Side-chain replacements in a minibinder against 5-formyltetrahydrofolate cyclo-ligase

The target was a 5-formyltetrahydrofolate cyclo-ligase from Micrococcales, possibly one domain of the full protein. Its site consisted of hydrophobic strand residues bordered by loops bearing prolines, aromatic rings and charged side chains.

Target sequence: MADVVETIPEVGAAACVATYAARPSEPGTLDVLERLAARGARVLLPVLGAGLQRDWAEYAGPSDLQVRAPGRPPEPGTPPLGPEALAHADVVIAPALAVDTRGVRLGQGGGWYDRALEHTRPGTKVVAVVFPEEVYDAADRPLPVQPHDRPVDAVATPLGWRWLP

Starting binder: NNRGPDGAITPEELSRLFEETMAKLSRYISPAAIEEKRRRYRYALEHVGIAEAFAIFLQAQRYERYLRRLAEQ

Computed backbone of the complex, before any changes:
Amino acid sequence: MADVVETIPEVGAAACVATYAARPSEPGTLDVLERLAARGARVLLPVLGAGLQRDWAEYAGPSDLQVRAPGRPPEPGTPPLGPEALAHADVVIAPALAVDTRGVRLGQGGGWYDRALEHTRPGTKVVAVVFPEEVYDAADRPLPVQPHDRPVDAVATPLGWRWLP
Amino acid sequence: NNRGPDGAITPEELSRLFEETMAKLSRYISPAAIEEKRRRYRYALEHVGIAEAFAIFLQAQRYERYLRRLAEQ
């Protein structure tokens, strides 16, 4: 995944990237975390706070990642920064189950990423990561849309990436 | 691949794809686990909306691919 994602101009130039630690059943992102950190970028990862609030913390390397509960993605051990910390991200790399060519992203339920993305600066690009078969041609197979969903700007797979309209 | 009235997937086609995935998963997980996934899918389709039902289908499809790859190791 890193070889693809780093060729995205906004990712290659970013001083701060908000992303996630992929689960084994997802397209892998751990190489992305390592490459961004190795070039001196600040990497923000989700941390689940009290209740249902999504929070952010700095990635401090693979040995700092902790699985806090079975089936949950790994979280950094660094102090939580608050949901507003996403405003520091120059680009966001988000998980998805599917993306269509309109930029519609279908994520795991609850709308957590859509609410988190409210904290980005205007114009911050959002890249969704999926498997190649999870990119849908919206002219033929449009994904279902919810009214509050934020469209993504690009899609990345292990095979390549592209901008979406 | 289904061509519904407005190009969107119909509930009938989505349910067919979901049941195909359940048939594949039955090789790897228990009948009780399959029935729990069916119950969550039906609830979503009937009471939440087609986007949630579609998400449940996609999660199951990813899980089947993952379990199949583990079994091939």

All structures and binding effects described here were computed, and none was measured.

The binder initially engaged the site through its third helix. Its Ala51 lay against target Pro144 and Gln146, and its Phe54 against Leu106, Tyr136, Leu143 and Pro144. Binder Leu58, Gln59 and Arg62 converged on target Leu97, with Arg62 also touching Phe131, hydrogen-bonding to the Ala96 backbone and pairing with Glu134. Binder Arg65 paired with target Glu133 and Glu134, and binder Tyr66 rested on Pro24 and Ser25. Each variant was made from, and compared with, the best design so far, called the incumbent. Replacements always refer to the binder.

Phe57Met ranked better and became the incumbent. Neither side chain at this third-helix position held a contact with the target, but binder Gly7 gained a backbone hydrogen bond to target Arg141. The flexible methionine may have acted indirectly, through the binder's own packing.

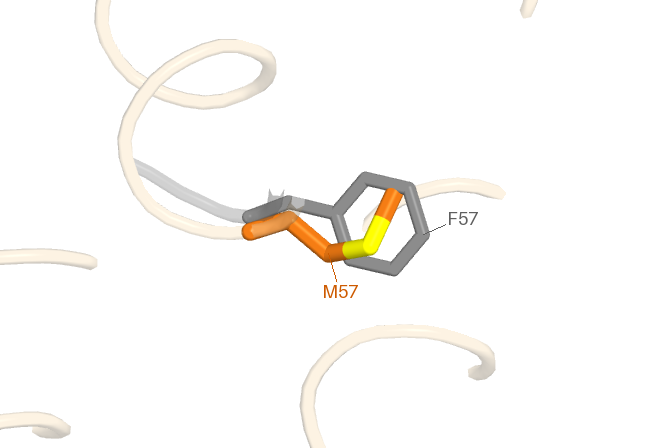
Phe57Met, with no target residue near enough to draw; close-ups show old side chains in gray, new ones in orange and target residues in blue. Only one of the repeated predictions is pictured each time, with dashes for its possible hydrogen bonds; the discussion ignores those that don't recur across predictions.

The predicted effect of Ala8Arg + Gln61Arg + Arg69Glu was positive, and all three were carried forward. Loop position 8 only grazed target Arg141 and Pro142, before and after. In the third helix, Arg61 newly brushed target Tyr136, while Glu69 gave up the arginine's hydrogen bond to the Pro24 backbone. Binder Arg65 gained Phe131 but lost Glu134, and binder Ala51 lost Gln146. These mixed changes did not explain the gain or single out one replacement.

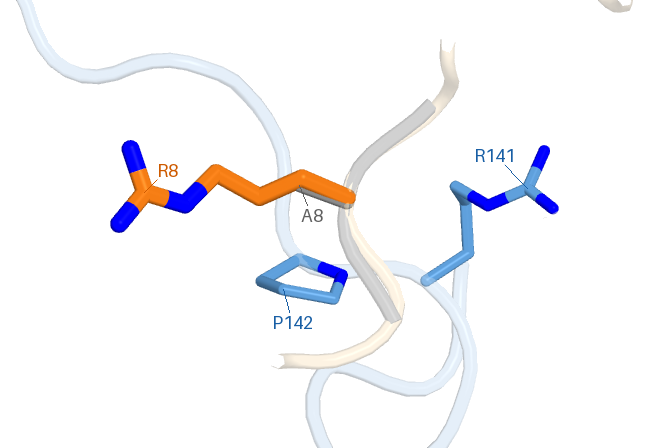
Ala8Arg beside target Arg141 and Pro142.

Ile56Val ranked about level with the incumbent and was not kept. Neither third-helix side chain engaged the target, and binder Ala51 regained target Gln146 without apparent benefit.

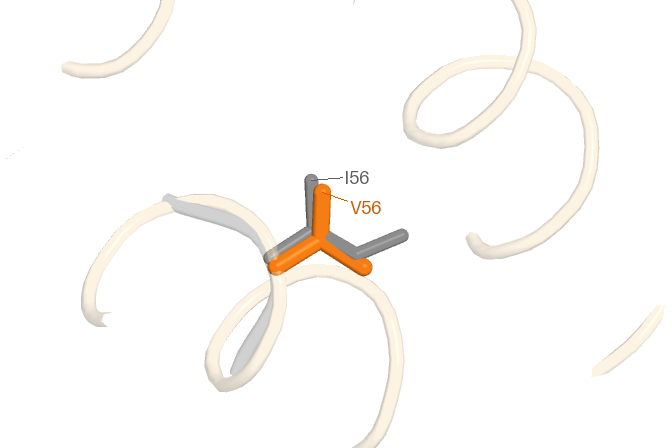
Ile56Val, with no target residue close enough to show.

Phe54Ile was computed to be unfavorable. Isoleucine still reached target Leu106 and Pro144 but lost Tyr136 and Leu143, and binder Gly7 lost its bond to Arg141. A shorter, branched side chain probably could not span this hydrophobic patch as the flat ring had.

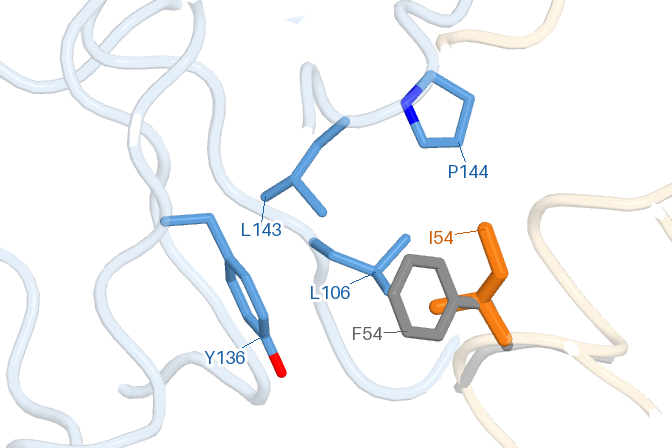
Phe54Ile among target Leu106, Tyr136, Leu143 and Pro144.

For Tyr63His the predicted effect was neutral. Both third-helix rings stayed clear of the target. Binder Ala51 picked up target Gln146 while binder Gly7 lost its hydrogen bond, so that bond could disappear without an evident net cost.

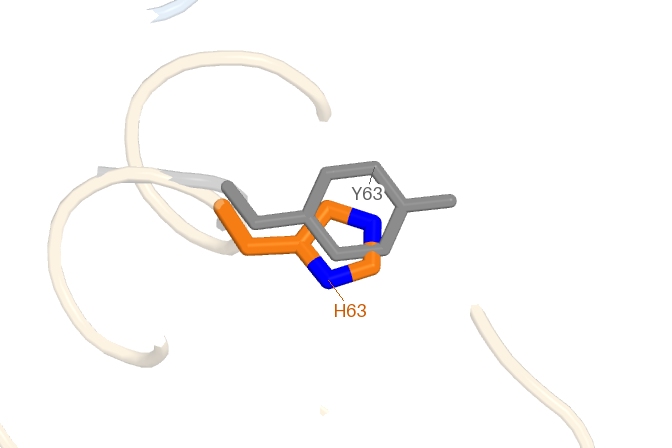
Tyr63His, with no target residue within drawing range.

Ile34Val left the ranking essentially unchanged. It removed a methylene from a second-helix residue that had no lasting hold on the target.

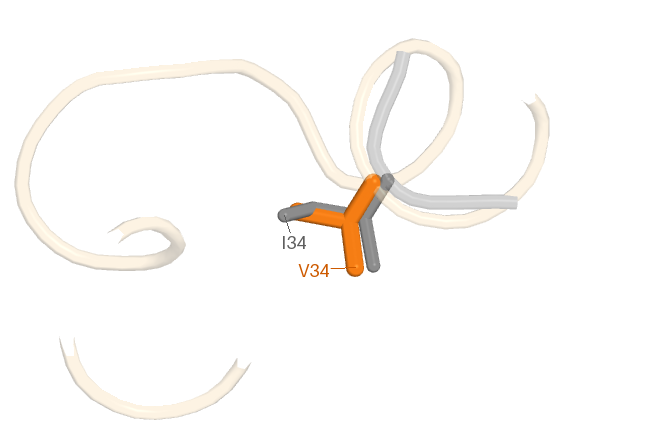
Ile34Val, with no target residue nearby to draw.

Combining Ile56Val + Tyr63His was computed to be neutral, as each had been alone. Both positions remained out of contact, and the incumbent stood.

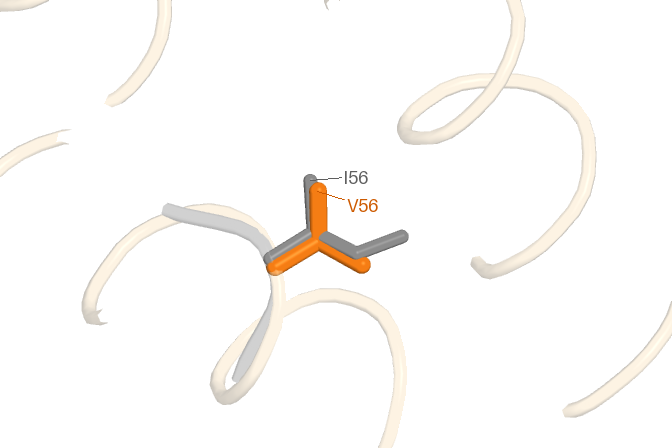
Ile56Val from the paired variant, with no target residue close enough to draw.

Ala51Leu + Glu52Asn + Arg65Phe ranked far worse. Leu51 added target Leu106 and Gln146 to the alanine's contact with Pro144, but binder Phe54 lost Pro144, suggesting crowding. Asn52 gave up a faint contact with target Gly109. Phe65 kept neither the arginine's packing on Phe131 nor its salt bridge to Glu133, which a neutral ring cannot form. Either crowding or the missing charge could have been costly.

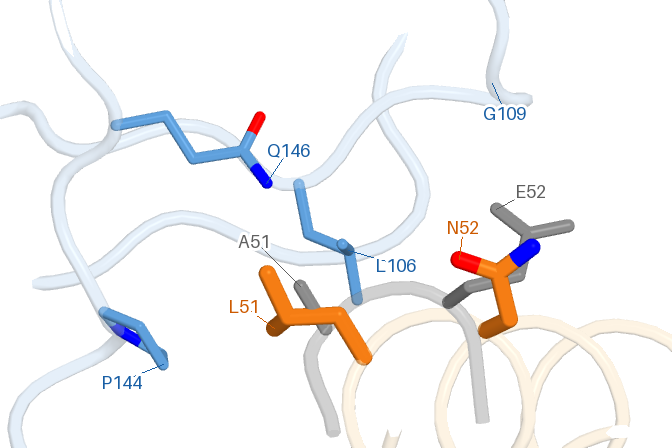
Ala51Leu and Glu52Asn with target Leu106, Gly109, Pro144 and Gln146.

Gly7Ile + Ile9Leu + Ala51Gln had a strongly negative predicted effect. Gln51 retained target Pro144 and added packing and a hydrogen bond with Gln146. In the binder's N-terminal loop, however, Ile7 traded the backbone bond to Arg141 for contact with Pro144, Leu9 lost the isoleucine's contact with Arg141, and Arg3 lost its bond to the Asp140 backbone. A disturbed loop may have outweighed the new contacts, although the larger residue at 51 could also have contributed.

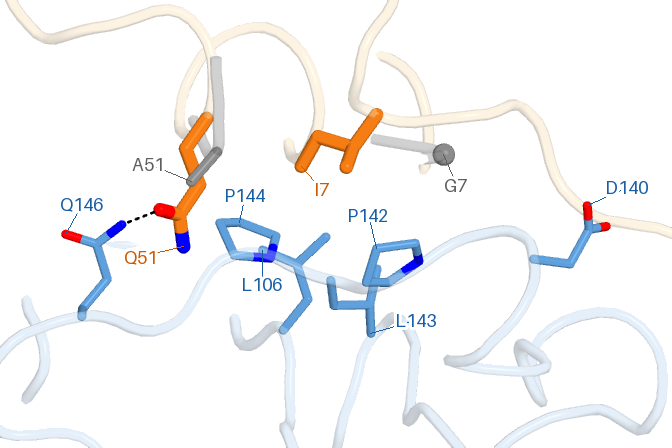
Ala51Gln and Gly7Ile near target Leu106, Asp140, Pro142, Leu143, Pro144 and Gln146.

Gly7Asn ranked about the same as the incumbent and was set aside. In place of glycine's bond to target Arg141, asparagine bonded to the Ala139 backbone and lay against Asp140. Binder Arg3 also shed its close approach to the like-charged Arg141. Glycine was thus not indispensable, perhaps because a small polar residue could supply another attachment.

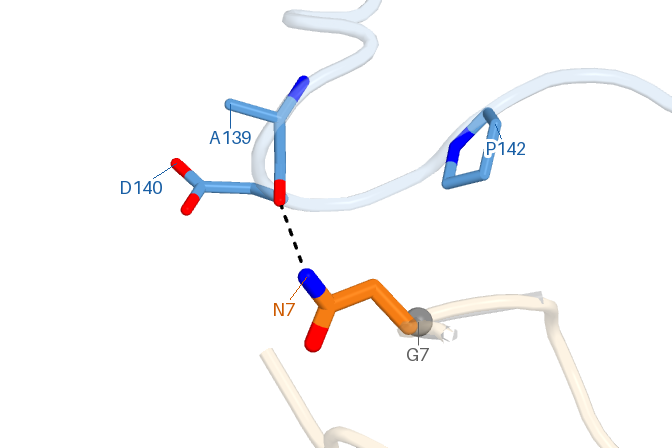
Gly7Asn beside target Ala139, Asp140 and Pro142.

The predicted effect of Phe54Tyr was negative. Tyrosine preserved the contacts with target Leu106, Tyr136, Leu143 and Pro144, but binder Gly7 and Ile9 both let go of Arg141. The added hydroxyl may have suited this nonpolar patch poorly or nudged the neighboring loop. Together with the isoleucine result, this suggested that both reach and nonpolar character mattered.

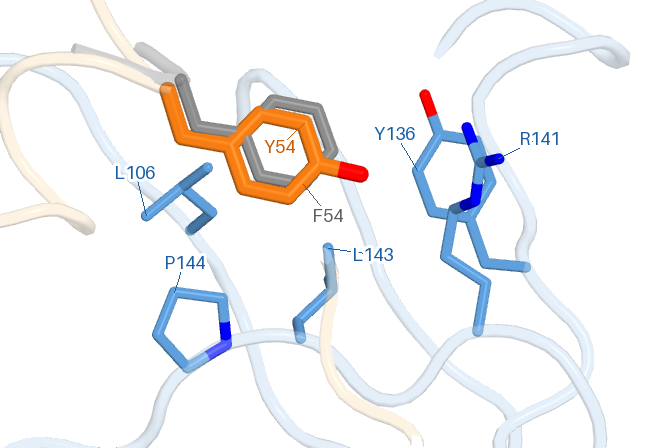
Phe54Tyr with target Leu106, Tyr136, Arg141, Leu143 and Pro144.

Glu13Gln + Leu58Val + Arg62Tyr was computed to be highly unfavorable. The binder could not be placed reliably, so its new contacts were unknown. In the incumbent, first-helix Glu13 had paired with target Arg141, Leu58 had covered Leu97, and Arg62 had engaged Ala96, Leu97, Phe131 and Glu134. Removing both charges while shortening a hydrophobic side chain plausibly undermined several attachments at once.

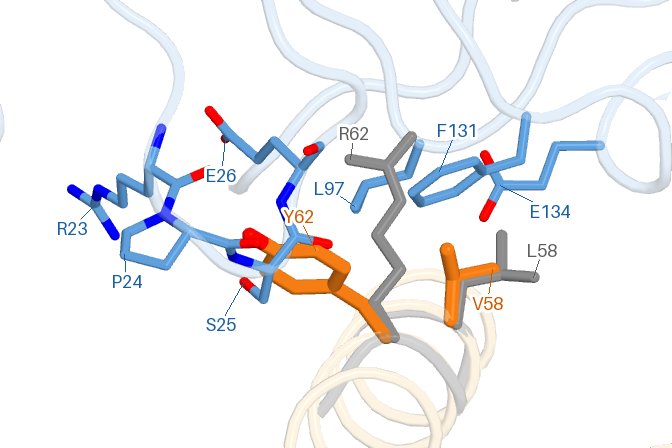
Arg62Tyr and Leu58Val laid onto the incumbent's pose, near target Pro24, Ser25, Glu26, Leu97, Phe131 and Glu134.

Ser15Thr + Ala60Ser made no appreciable difference to the ranking. These first- and third-helix positions did not engage the target, although binder Ala51 again recovered Gln146.

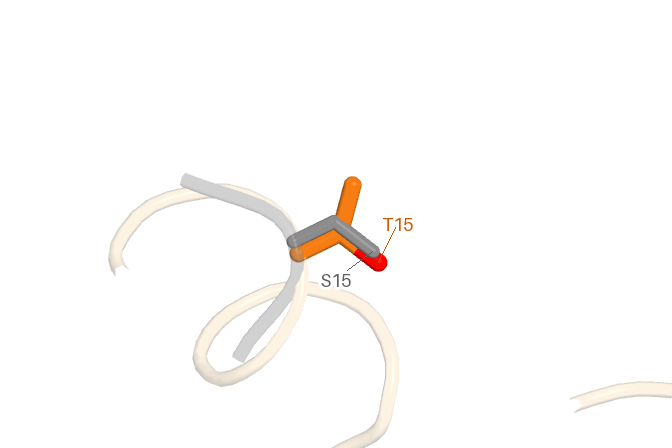
Ser15Thr, with no target residue near enough to appear.

Ile56Val + Ala60Ser had a negligible predicted effect. Both were modest changes to third-helix residues that had no stable target partner before or after.

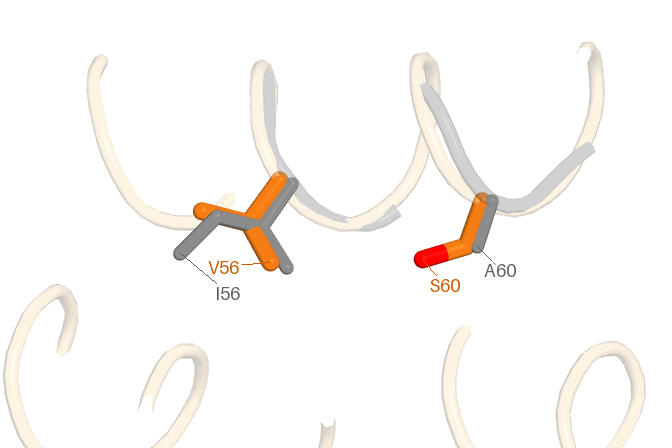
Ile56Val and Ala60Ser, with no target residue in drawing range.

Gly4Ala + Ser15Thr ranked better and became the new incumbent. Neither position contacted the target persistently. Binder Ala51 regained target Gln146, but neutral variants had done that too, so the contacts left the gain unexplained. Alanine might have stiffened the N-terminal loop, and Ser15Thr had not helped in its earlier pairing, but Gly4Ala was never tried alone.

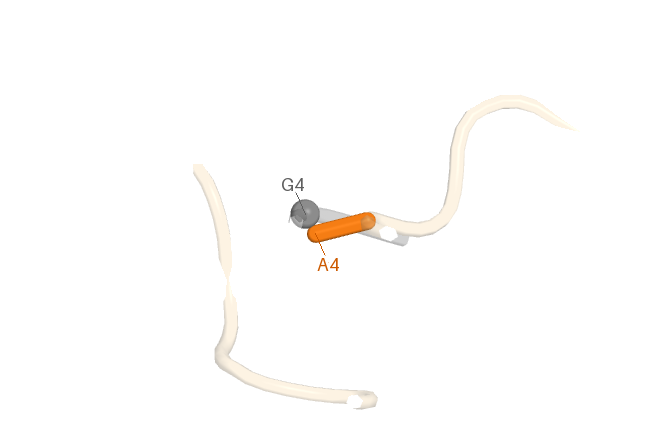
Gly4Ala, with no target residue close enough to show.

Repeated on this incumbent, Ile34Val was again computed to be neutral. The second-helix side chain remained uninvolved with the target.

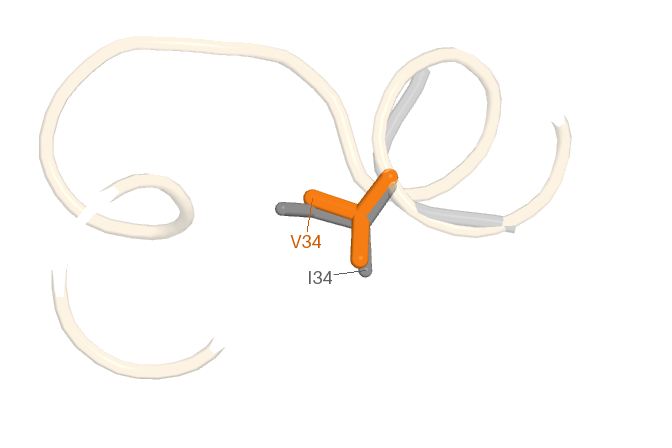
Ile34Val in the new incumbent, with no target residue near enough to draw.

Ile34Val + Ala60Ser + Tyr63His also ranked level with the incumbent and was not retained. None of these residues engaged the target, and grouping the tolerated replacements brought no advantage.

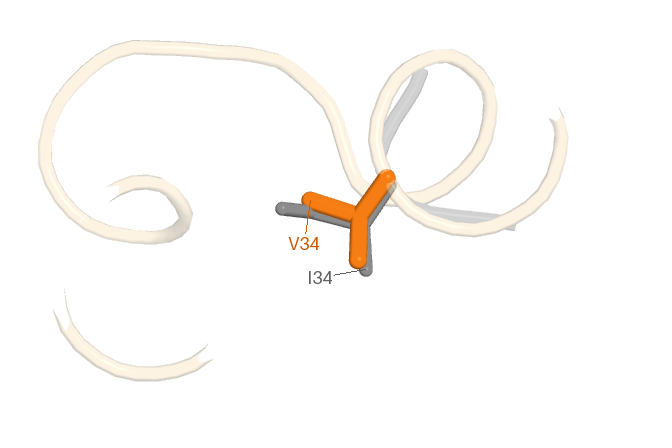
Ile34Val from the triple variant, with no target residue within drawing range.

Arg3Glu + Glu52Ser + Arg62Phe had a large negative predicted effect, and no dependable pose emerged. Binder Arg3 had formed a salt bridge and a backbone hydrogen bond with target Asp140, where glutamate would probably be repelled. Glu52 had merely skimmed target Gly109. Phenylalanine at 62 could in principle lie against Leu97 and Phe131, but could not reproduce arginine's polar bonds to Ala96 and Glu134.

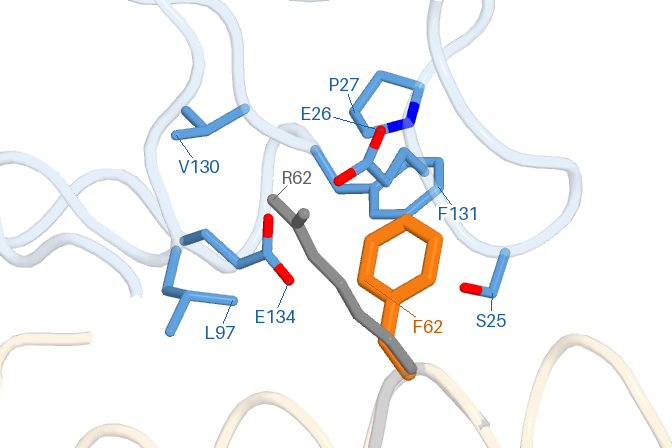
Arg62Phe laid onto the incumbent's pose, near target Ser25, Glu26, Pro27, Leu97, Val130, Phe131 and Glu134.

Arg3Ser + Arg62Glu ranked far worse, likewise without a trustworthy binding mode. Serine removed the charge that had paired with target Asp140, and in the incumbent's pose glutamate would have brought a negative charge near target Glu134. Every variant that replaced Arg62 had lost a reliable pose, which suggested an anchoring role, though each had also removed another salt bridge.

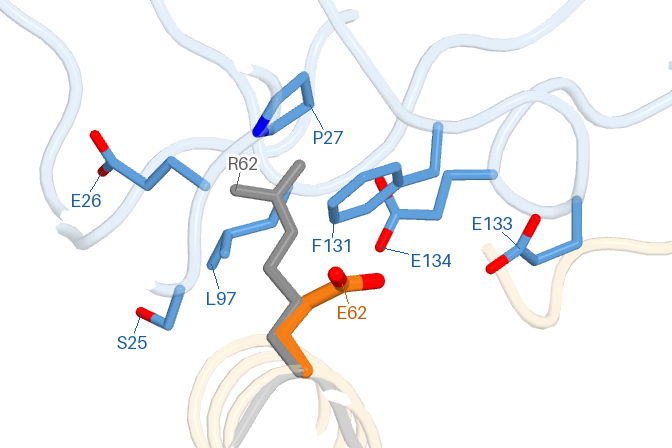
Arg62Glu laid onto the incumbent's pose, near target Ser25, Glu26, Pro27, Leu97, Phe131, Glu133 and Glu134.

The best design overall carried Gly4Ala + Ala8Arg + Ser15Thr + Phe57Met + Gln61Arg + Arg69Glu. It ranked far better than the starting binder, and its interface was predicted with confidence.

Final binder: NNRAPDGRITPEELTRLFEETMAKLSRYISPAAIEEKRRRYRYALEHVGIAEAFAIMLQARRYERYLRELAEQ

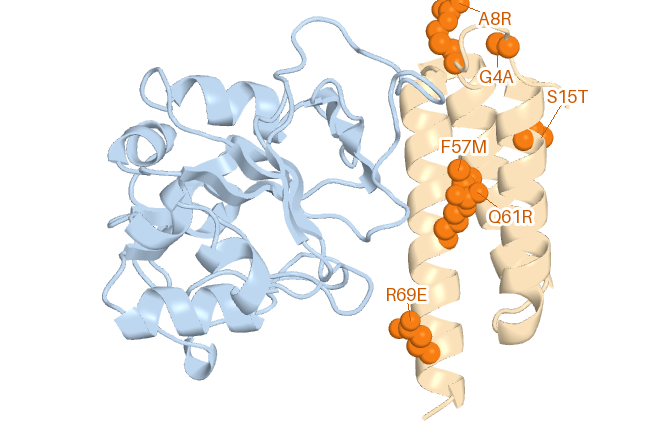
The final complex, with the target in pale blue, the binder in pale orange and side chains that differ from the start as orange spheres.

The predictions favored preserving the third helix's contact face, with gains coming from peripheral replacements. The clearest preference was for phenylalanine at binder position 54, against target Leu106, Leu143 and Pro144, over isoleucine or tyrosine. Evidence from combined replacements favored a small residue at 51, leucine at 58 over target Leu97, and arginines at 62 and 65, which could lie against Phe131 while pairing with Glu134 and Glu133, respectively. Binder Gln59 and Tyr66 completed this face but were never varied.

At the target's Asp140 and Arg141 loop, the predictions favored complementary charges from binder Arg3 and Glu13, with Ile9 for packing and glycine or asparagine at 7. They argued against combinations that neutralized or reversed the paired charges, or that added bulk at 7 or 51, even when the larger side chains made new contacts.